# Substitutions in a minibinder against the TruD TRUD domain

The target was the TRUD domain of tRNA pseudouridine synthase D from Haemophilus influenzae.

Target sequence: GFPNYFTEQRFGREGHNLTQALRWAQGEIKVKDRKKRSFYLSAARSEIFNLVVAARIAKGATNQVLPNDIVQLAGSHSWFKADEKEDLNALQVRLENQDILLTAPLIGEDILAASDIENEIVNQHSVFDPLMKQERMKAARRPLLMKAKGFSWAFEL

Starting binder sequence: MKVRIRIFNVNGELVMDDTYDIEEEDVDYFFRNSLPTFAEDLVMQIDPDVLGSGEVTVYADLFDDDGNQLMPTRTLYILVN

Computed backbone of the complex, before any changes:
């Protein structure tokens, strides 16, 4: 059968590590092995990032600055929030000129609220919040669309 | 199966060489999706004085239980401030 749909999708399977990450977050298992903790945390953080990207694709919003988006300066690790002080039309021009990049989050204890699309996805996974705090995971931003798969992006310590 | 992670600091010195047991069913998802996050999290755990500021290099290799390498080495570059 399919006892847990979250973990047994037929195509693009998330595998055991994501299942265990969720069970750990829900208190169904204890994870003492540091190496397993690393696998489970990275699986959860990557999955939620992917879900935000997928949601933006589904809404046709991968090339549009949304209110409260957190955007990154191209070629830099610096980011800022497109809050009410920002001119969204001017930011849209900057996005089209590739001066800024749209981002999605890697969840962490210090995550900031962002666009409504992102907030909905992140809030649906708040079961992970205690683990982010326990494991001292810092939130990060990652560009929505990776130009070179397998290559790293900068983050600030 | 095993994933070997090697991390070289900004000076090209090996500062981490560790191996992780991985289930066969996790391999595709790990290398397609989790690896950059996994690598960044490991880098963040290294003493900043050992790691340095700048570009660090991470290699990820997959081996079967007999020690045979199962895919080309994956290389990631992570910028640390």
């Amino acid at each position: 059968g399919f006892p847990n749909y979250f973990t047994e999708q037929r195509f693009g399977r998330e595998g055991h590590n994501l299942t265990q990450a969720l069970r750990w977050a829900q208190g169904e298992i204890k994870v003492k092995d540091r190496k397993k903790r690393s696998f489970y945390l990275s699986a959860a953080r990557s999955e939620i990032f992917n879900l935000v990207v997928a949601a933006r694709i589904a809404k046709g919003a991968t090339n549009q600055v949304l209110p409260n988006d957190i955007v990154q300066l191209a070629g830099s690790h610096s980011w800022f929030k497109a809050d009410e002080k920002e001119d969204l039309n001017a930011l849209q021009v900057r996005l089209e000129n590739q001066d800024i990049l749209l981002t999605a989050p890697l969840i962490g204890e210090d995550i900031l609220a962002a666009s409504d699309i992102e907030n909905e996805i992140v809030n649906q996974h708040s079961v992970f919040d205690p683990l982010m705090k326990q494991e001292r995971m810092k939130a990060a931003r990652r560009p929505l669309l990776m130009k070179a798969k397998g290559f790293s992006w900068a983050f600030e310590l | 199966m095993k994933v070997r992670i090697r991390i070289f600091n900004v000076n090209g010195e090996l500062v981490m060489d560790d191996t992780y047991d991985i289930e066969e069913e996790d391999v595709d998802y790990f290398f397609r999706n989790s690896l950059p996050t996994f690598a960044e999290d490991l880098v963040m755990q290294i003493d900043p004085d050992v790691l340095g500021s700048g570009e660090v290099t991470v290699y990820a290799d997959l081996f079967d239980d007999d020690g045979n390498q199962l895919m080309p080495t994956r290389t990631l570059y992570i910028l640390v401030n």

All structures were computer models, and effects on binding were predicted from their interfaces rather than measured.

## Step 1. Position 20

Binder tyrosine 20, which lay in the second strand against target Lys35 and Phe39, was changed to aspartate. Predicted binding was weaker than for the starting design, which remained the baseline. Asp20 reached the same residues but sat near target Asp33, suggesting that charge repulsion compounded the loss of the aromatic ring.

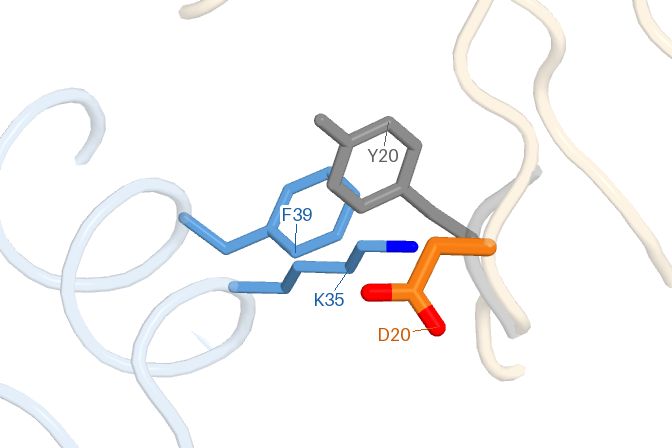
Tyrosine 20 to aspartate beside target Lys35 and Phe39, with the old side chain gray, the new one orange and target residues blue. These views use one predicted model apiece and draw its polar contacts as dashes; the text follows the consensus of the predictions, so the two can differ.

## Step 2. Position 37

In the binder's first helix, threonine 37 was changed to tyrosine. It had touched target Ser42 and Arg45 and hydrogen-bonded to Ser46 and Arg142. The substitution weakened predicted binding. Tyr37 met target Ser46, Phe49, Leu106 and Phe155 in a shifted pose without those hydrogen bonds, so the ring was probably too bulky.

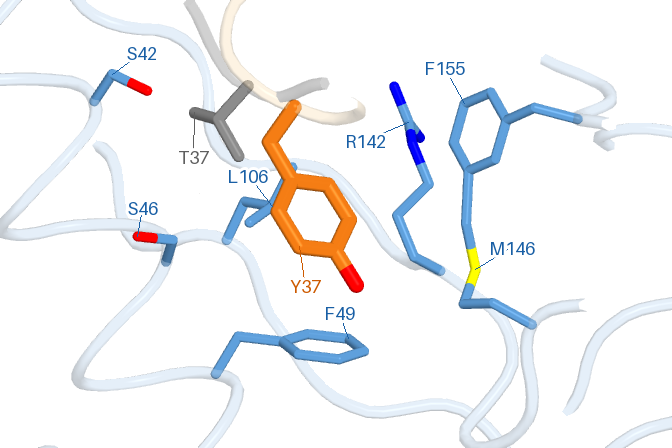
Threonine 37 to tyrosine among target Ser42, Ser46, Phe49, Leu106, Arg142 and Phe155.

## Step 3. Positions 34 and 37

This step combined serine 34 to threonine with threonine 37 to serine. Binder Ser34 had grazed target Ser42, Ala43 and Ser46, while Thr37 hydrogen-bonded to target Ser46 and Arg142. Predicted binding was far weaker. The binder could not be placed reliably, and neither substitution could be singled out as the cause.

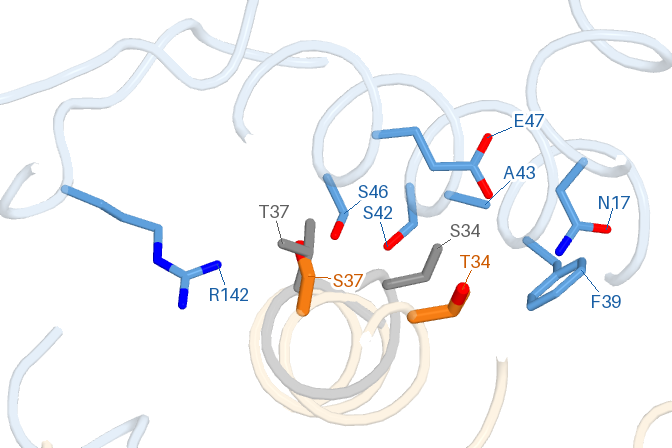
Serine 34 to threonine and threonine 37 to serine, with target Ser42, Ala43, Ser46 and Arg142.

## Step 4. Positions 75 and 79

In the binder's fourth strand, threonine 75 was changed to isoleucine and leucine 79 to valine. Thr75 had no stable target partner, and Leu79 touched target His77. The pair gave weaker predicted binding. As the binder moved, Val79 kept that contact and gained a backbone hydrogen bond with target Leu157, while Ile75 stayed unengaged. These contacts did not explain the loss.

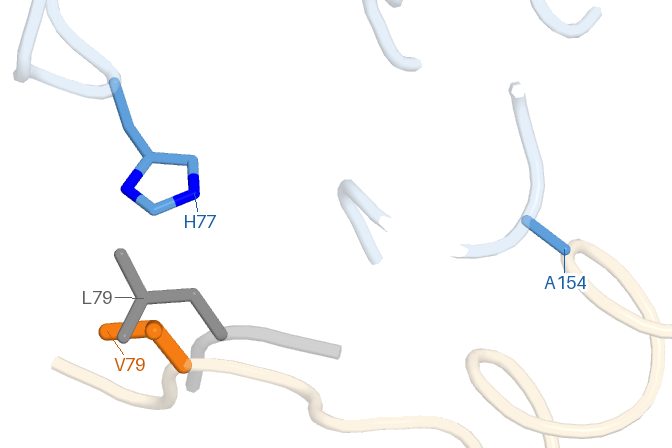
Leucine 79 to valine near target His77 and Ala154.

## Step 5. Position 77

Binder tyrosine 77, in glancing contact with target Phe151 and Trp153, was changed to leucine. Predicted binding was essentially unchanged, and the baseline stood. Leu77 rested against target Lys149 in an altered pose, suggesting that the ring was dispensable.

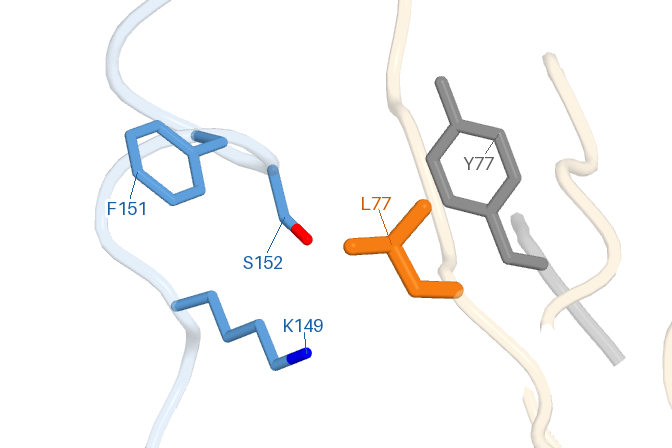
Tyrosine 77 to leucine with target Lys149, Phe151 and Ser152.

## Step 6. Position 30

Phenylalanine 30, which met target Phe39 from the binder's first helix, was changed to methionine. Slightly weaker predicted binding followed. Met30 kept the same partner, but a flexible chain may have matched it less well than a second ring.

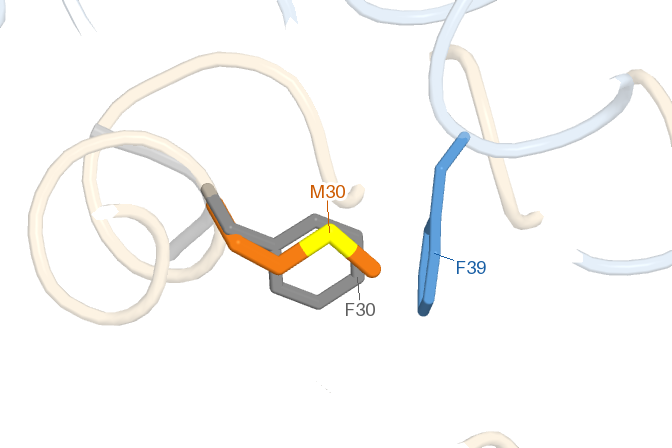
Phenylalanine 30 to methionine beside target Phe39.

## Step 7. Position 40

Binder glutamate 40, salt-bridged to target Arg142, was changed to tyrosine. Predicted binding became weaker. Tyr40 lay against target Leu106 and Ala140, and the binder shifted, separating its Asp26 from target His16. The new packing apparently could not replace the charge pair.

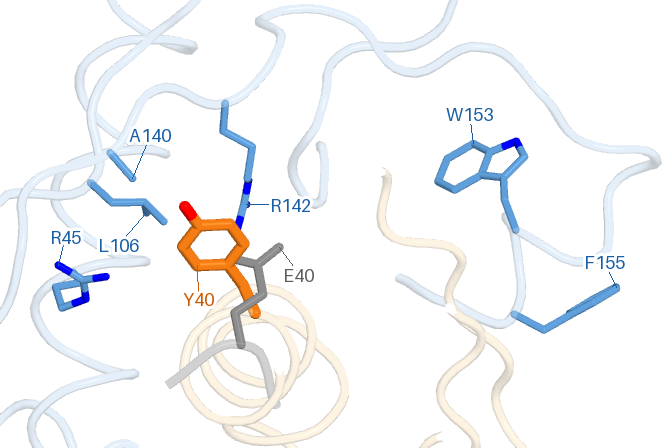
Glutamate 40 to tyrosine with target Leu106, Ala140 and Arg142.

## Step 8. Positions 37 and 79

Threonine 37 to glutamine was paired with leucine 79 to tyrosine. The threonine had hydrogen-bonded to target Ser46 and Arg142, and the leucine had touched target His77. Together the substitutions weakened predicted binding. In the shifted complex, Gln37 touched only target Leu106, while Tyr79 met target Glu156 and formed backbone hydrogen bonds with Phe155 and Leu157. Losses along the helix may have outweighed these gains, although neither substitution was tested alone.

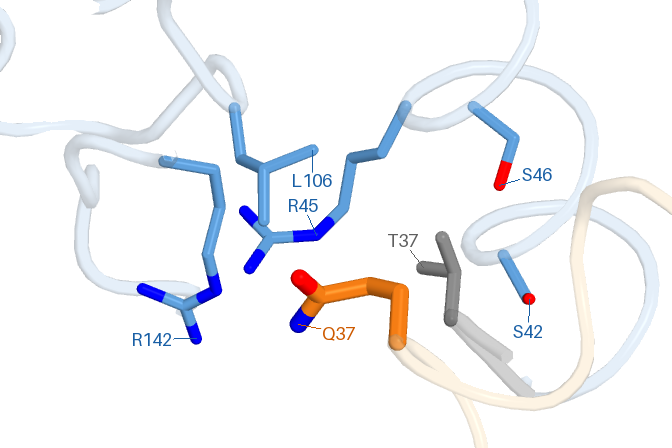
Threonine 37 to glutamine among target Ser42, Arg45, Ser46, Leu106 and Arg142.

## Step 9. Position 44

Methionine 44, in the binder's first helix and without lasting target contact, was changed to valine. Predicted binding was much weaker. No dependable pose emerged, so contacts offered no explanation; the β-branched valine may have unsettled the helix.

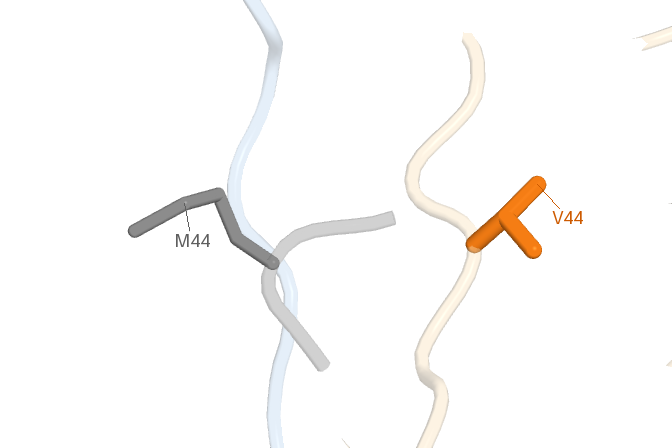
Methionine 44 to valine, with the old binder superimposed on the new pose.

## Step 10. Position 34

Binder serine 34, which only brushed target Ser42, Ala43 and Ser46, was changed to methionine. Predicted binding was stronger, and this design became the baseline. Met34 packed against target Phe39, Ser42 and Ala43, probably filling space along the target helix that serine had left open. Binder Asp41 gained a hydrogen bond to target Ser42, while binder Thr37 lost its bond to target Ser46.

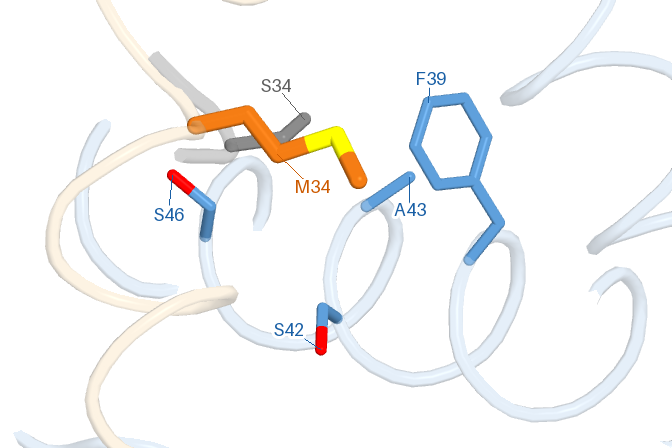
Serine 34 to methionine with target Phe39, Ser42, Ala43 and Ser46.

## Step 11. Positions 26 and 45

Aspartate 26 to glutamine was combined with glutamine 45 to aspartate. Binder Asp26 had hydrogen-bonded to the backbone of target His16 and Asn17, and Gln45 had skimmed target Ser38. The result was far weaker predicted binding. Asp45 formed a salt bridge with target Arg34, but Gln26 lost the backbone bonds, though it still reached both residues. The pose also shifted, drawing binder Tyr20 and Ile22 off target Phe39. Either substitution could have disturbed this anchoring.

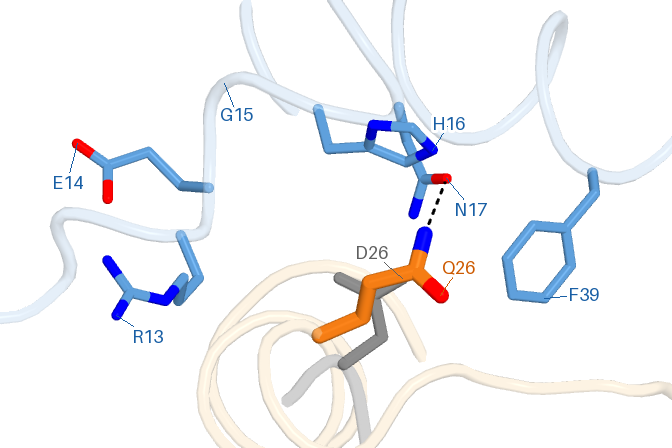
Aspartate 26 to glutamine near target His16, Asn17 and Phe39.

## Step 12. Position 37

Threonine 37 to tyrosine was repeated on the Met34 baseline, where the threonine touched target Ser42, Ser46 and Leu106 and hydrogen-bonded to Arg142. Again, predicted binding was weaker. Tyr37 met target Ser46, Phe49 and Leu106, and the displaced binder lost backbone hydrogen bonds from its Thr19 and Asn33, consistent with crowding.

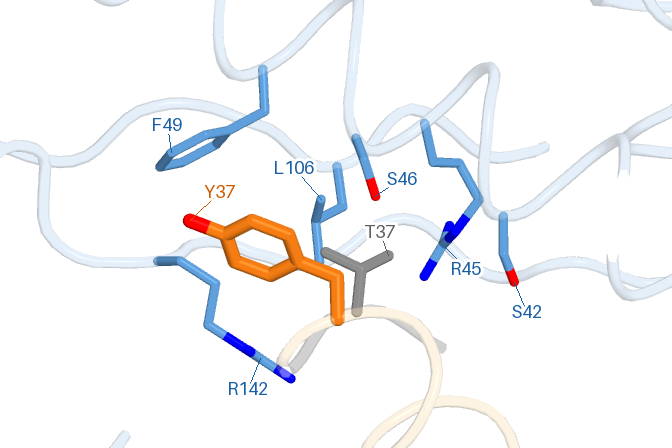
Threonine 37 to tyrosine with target Ser46, Phe49, Leu106 and Arg142.

## Step 13. Position 37

Binder threonine 37, with the same partners as in step 12, was changed to valine. This strengthened predicted binding, and Val37 joined Met34 in the baseline. In an adjusted pose, valine lay against target Ser46 and Leu106 without the hydrogen bond to Arg142. It has a methyl in place of threonine's hydroxyl, which likely suited the nearby leucine without adding bulk.

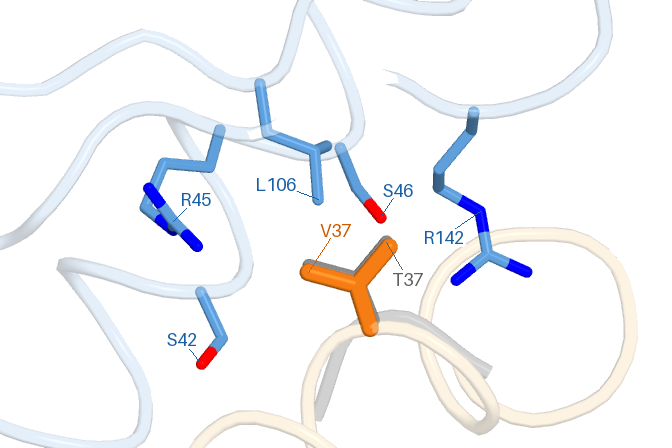
Threonine 37 to valine among target Ser42, Arg45, Ser46, Leu106 and Arg142.

## Step 14. Position 70

Binder leucine 70, a loop residue with no consistent target partner, was changed to valine. Predicted binding stayed about the same, and leucine was retained. Val70 was equally unengaged, which probably explained the tolerance.

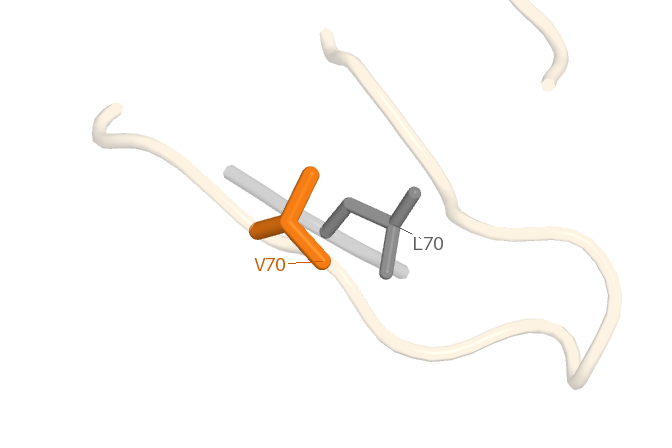
Leucine 70 to valine, with no target residue near enough to show.

## Step 15. Position 32

Arginine 32, in the binder's first helix with no regular target contact, was changed to asparagine. There was little change in predicted binding, so the baseline held. Asn32 found no partner either, suggesting that the positive charge contributed little.

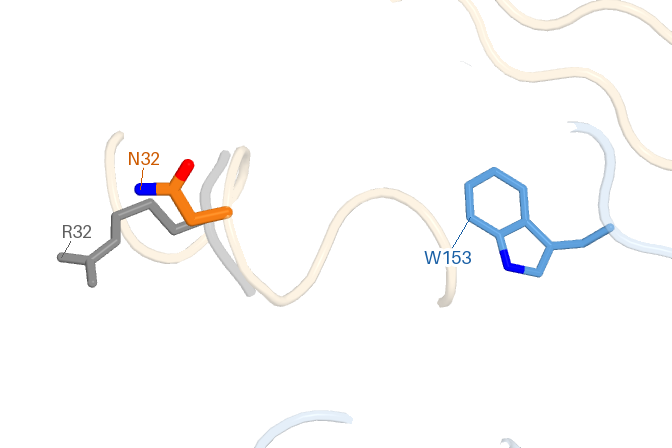
Arginine 32 to asparagine with target Trp153.

## Step 16. Position 79

Binder leucine 79, now in faint contact with target His77 and Leu157, was changed to valine alone. Predicted binding was comparable to that of the baseline, which was kept. Val79 touched target Glu156 and made backbone hydrogen bonds with Phe155 and Leu157, but these additions brought no evident benefit.

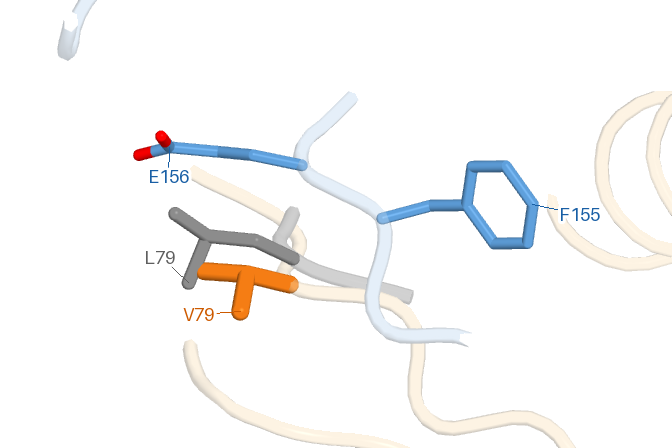
Leucine 79 to valine beside target Phe155 and Glu156.

## Step 17. Position 78

Isoleucine 78, in the binder's fourth strand against target Leu157, was changed to tyrosine. Predicted binding weakened. Tyr78 touched target Phe155 as well as Leu157, so its contacts did not account for the decline.

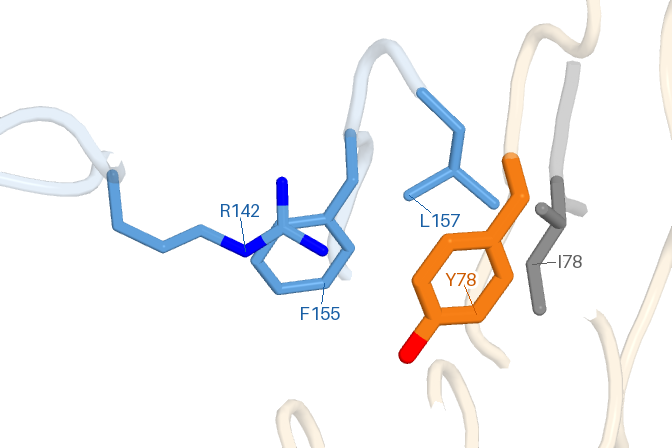
Isoleucine 78 to tyrosine with target Arg142, Phe155 and Leu157.

## Step 18. Position 77

Binder tyrosine 77, now resting on target Glu156, was changed to lysine. The substitution left predicted binding much as before and was not kept. Lys77 formed a backbone hydrogen bond with target Ala154. As with leucine, the side chain's identity seemed to matter little.

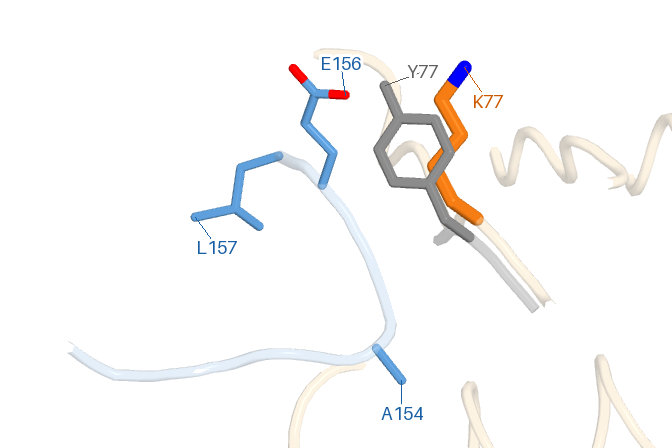
Tyrosine 77 to lysine near target Ala154, Glu156 and Leu157.

## Step 19. Positions 29 and 44

Tyrosine 29 to asparagine was paired with methionine 44 to glutamine. Binder Tyr29 had hydrogen-bonded to the side chain and backbone of target Glu47, whereas Met44 had no stable partner. Predicted binding was stronger, and both substitutions were kept. Neither new residue held a target contact, leaving the gain unexplained and attributable only to the pair. Glutamine, unlike the valine of step 9, suits helices, which may be why it was tolerated.

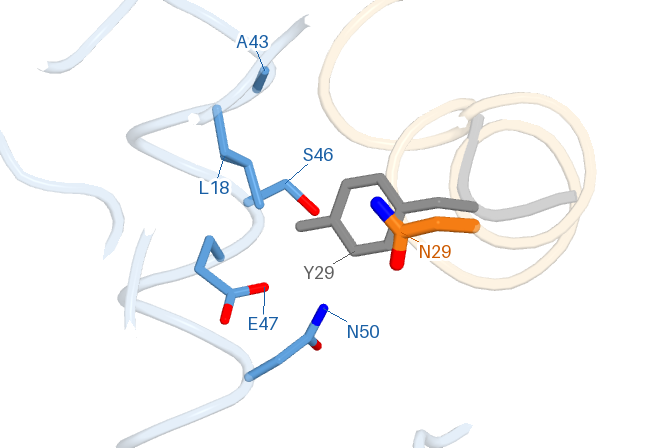
Tyrosine 29 to asparagine with target Leu18, Ala43, Glu47 and Asn50.

## Final design and target preferences

The best design carried Asn29, Met34, Val37 and Gln44. Its predicted binding was far stronger than that of the starting design, and its interface was modelled with confidence.

Final binder sequence: MKVRIRIFNVNGELVMDDTYDIEEEDVDNFFRNMLPVFAEDLVQQIDPDVLGSGEVTVYADLFDDDGNQLMPTRTLYILVN

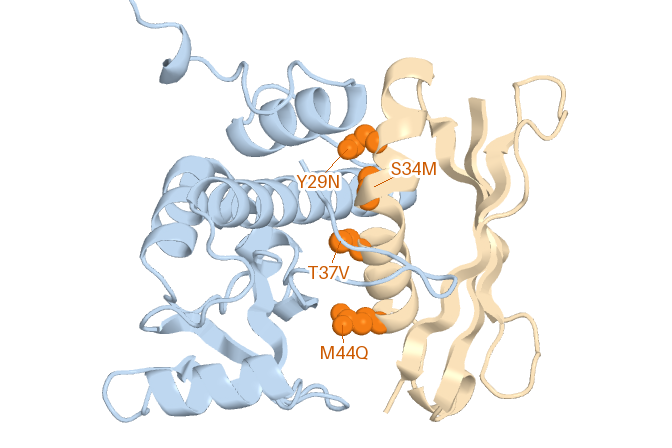
The final complex, with the target pale blue, the binder pale orange and side chains that differ from the start as orange spheres.

The predictions favored a nonpolar binder face against the target helix bearing Phe39, Ser42 and Ser46. On the binder, aromatic Tyr20, Phe30 and Phe38 joined Ile22 around target Phe39. Position 34 did best with a long nonpolar side chain, and position 37 with a compact one beside target Leu106.

Acidic binder residues bordered this core. Asp18, Glu40 and Asp41 paired with target Lys35, Arg142 and Arg45, respectively, while binder Asp26 engaged the backbone of target His16 and Asn17.

The predictions argued against aspartate at binder position 20, bulk at 37, tyrosine at 40 or 78, and valine at 44. Extra contacts from the fourth strand brought no predicted gain, whereas a closer fit along the first helix did.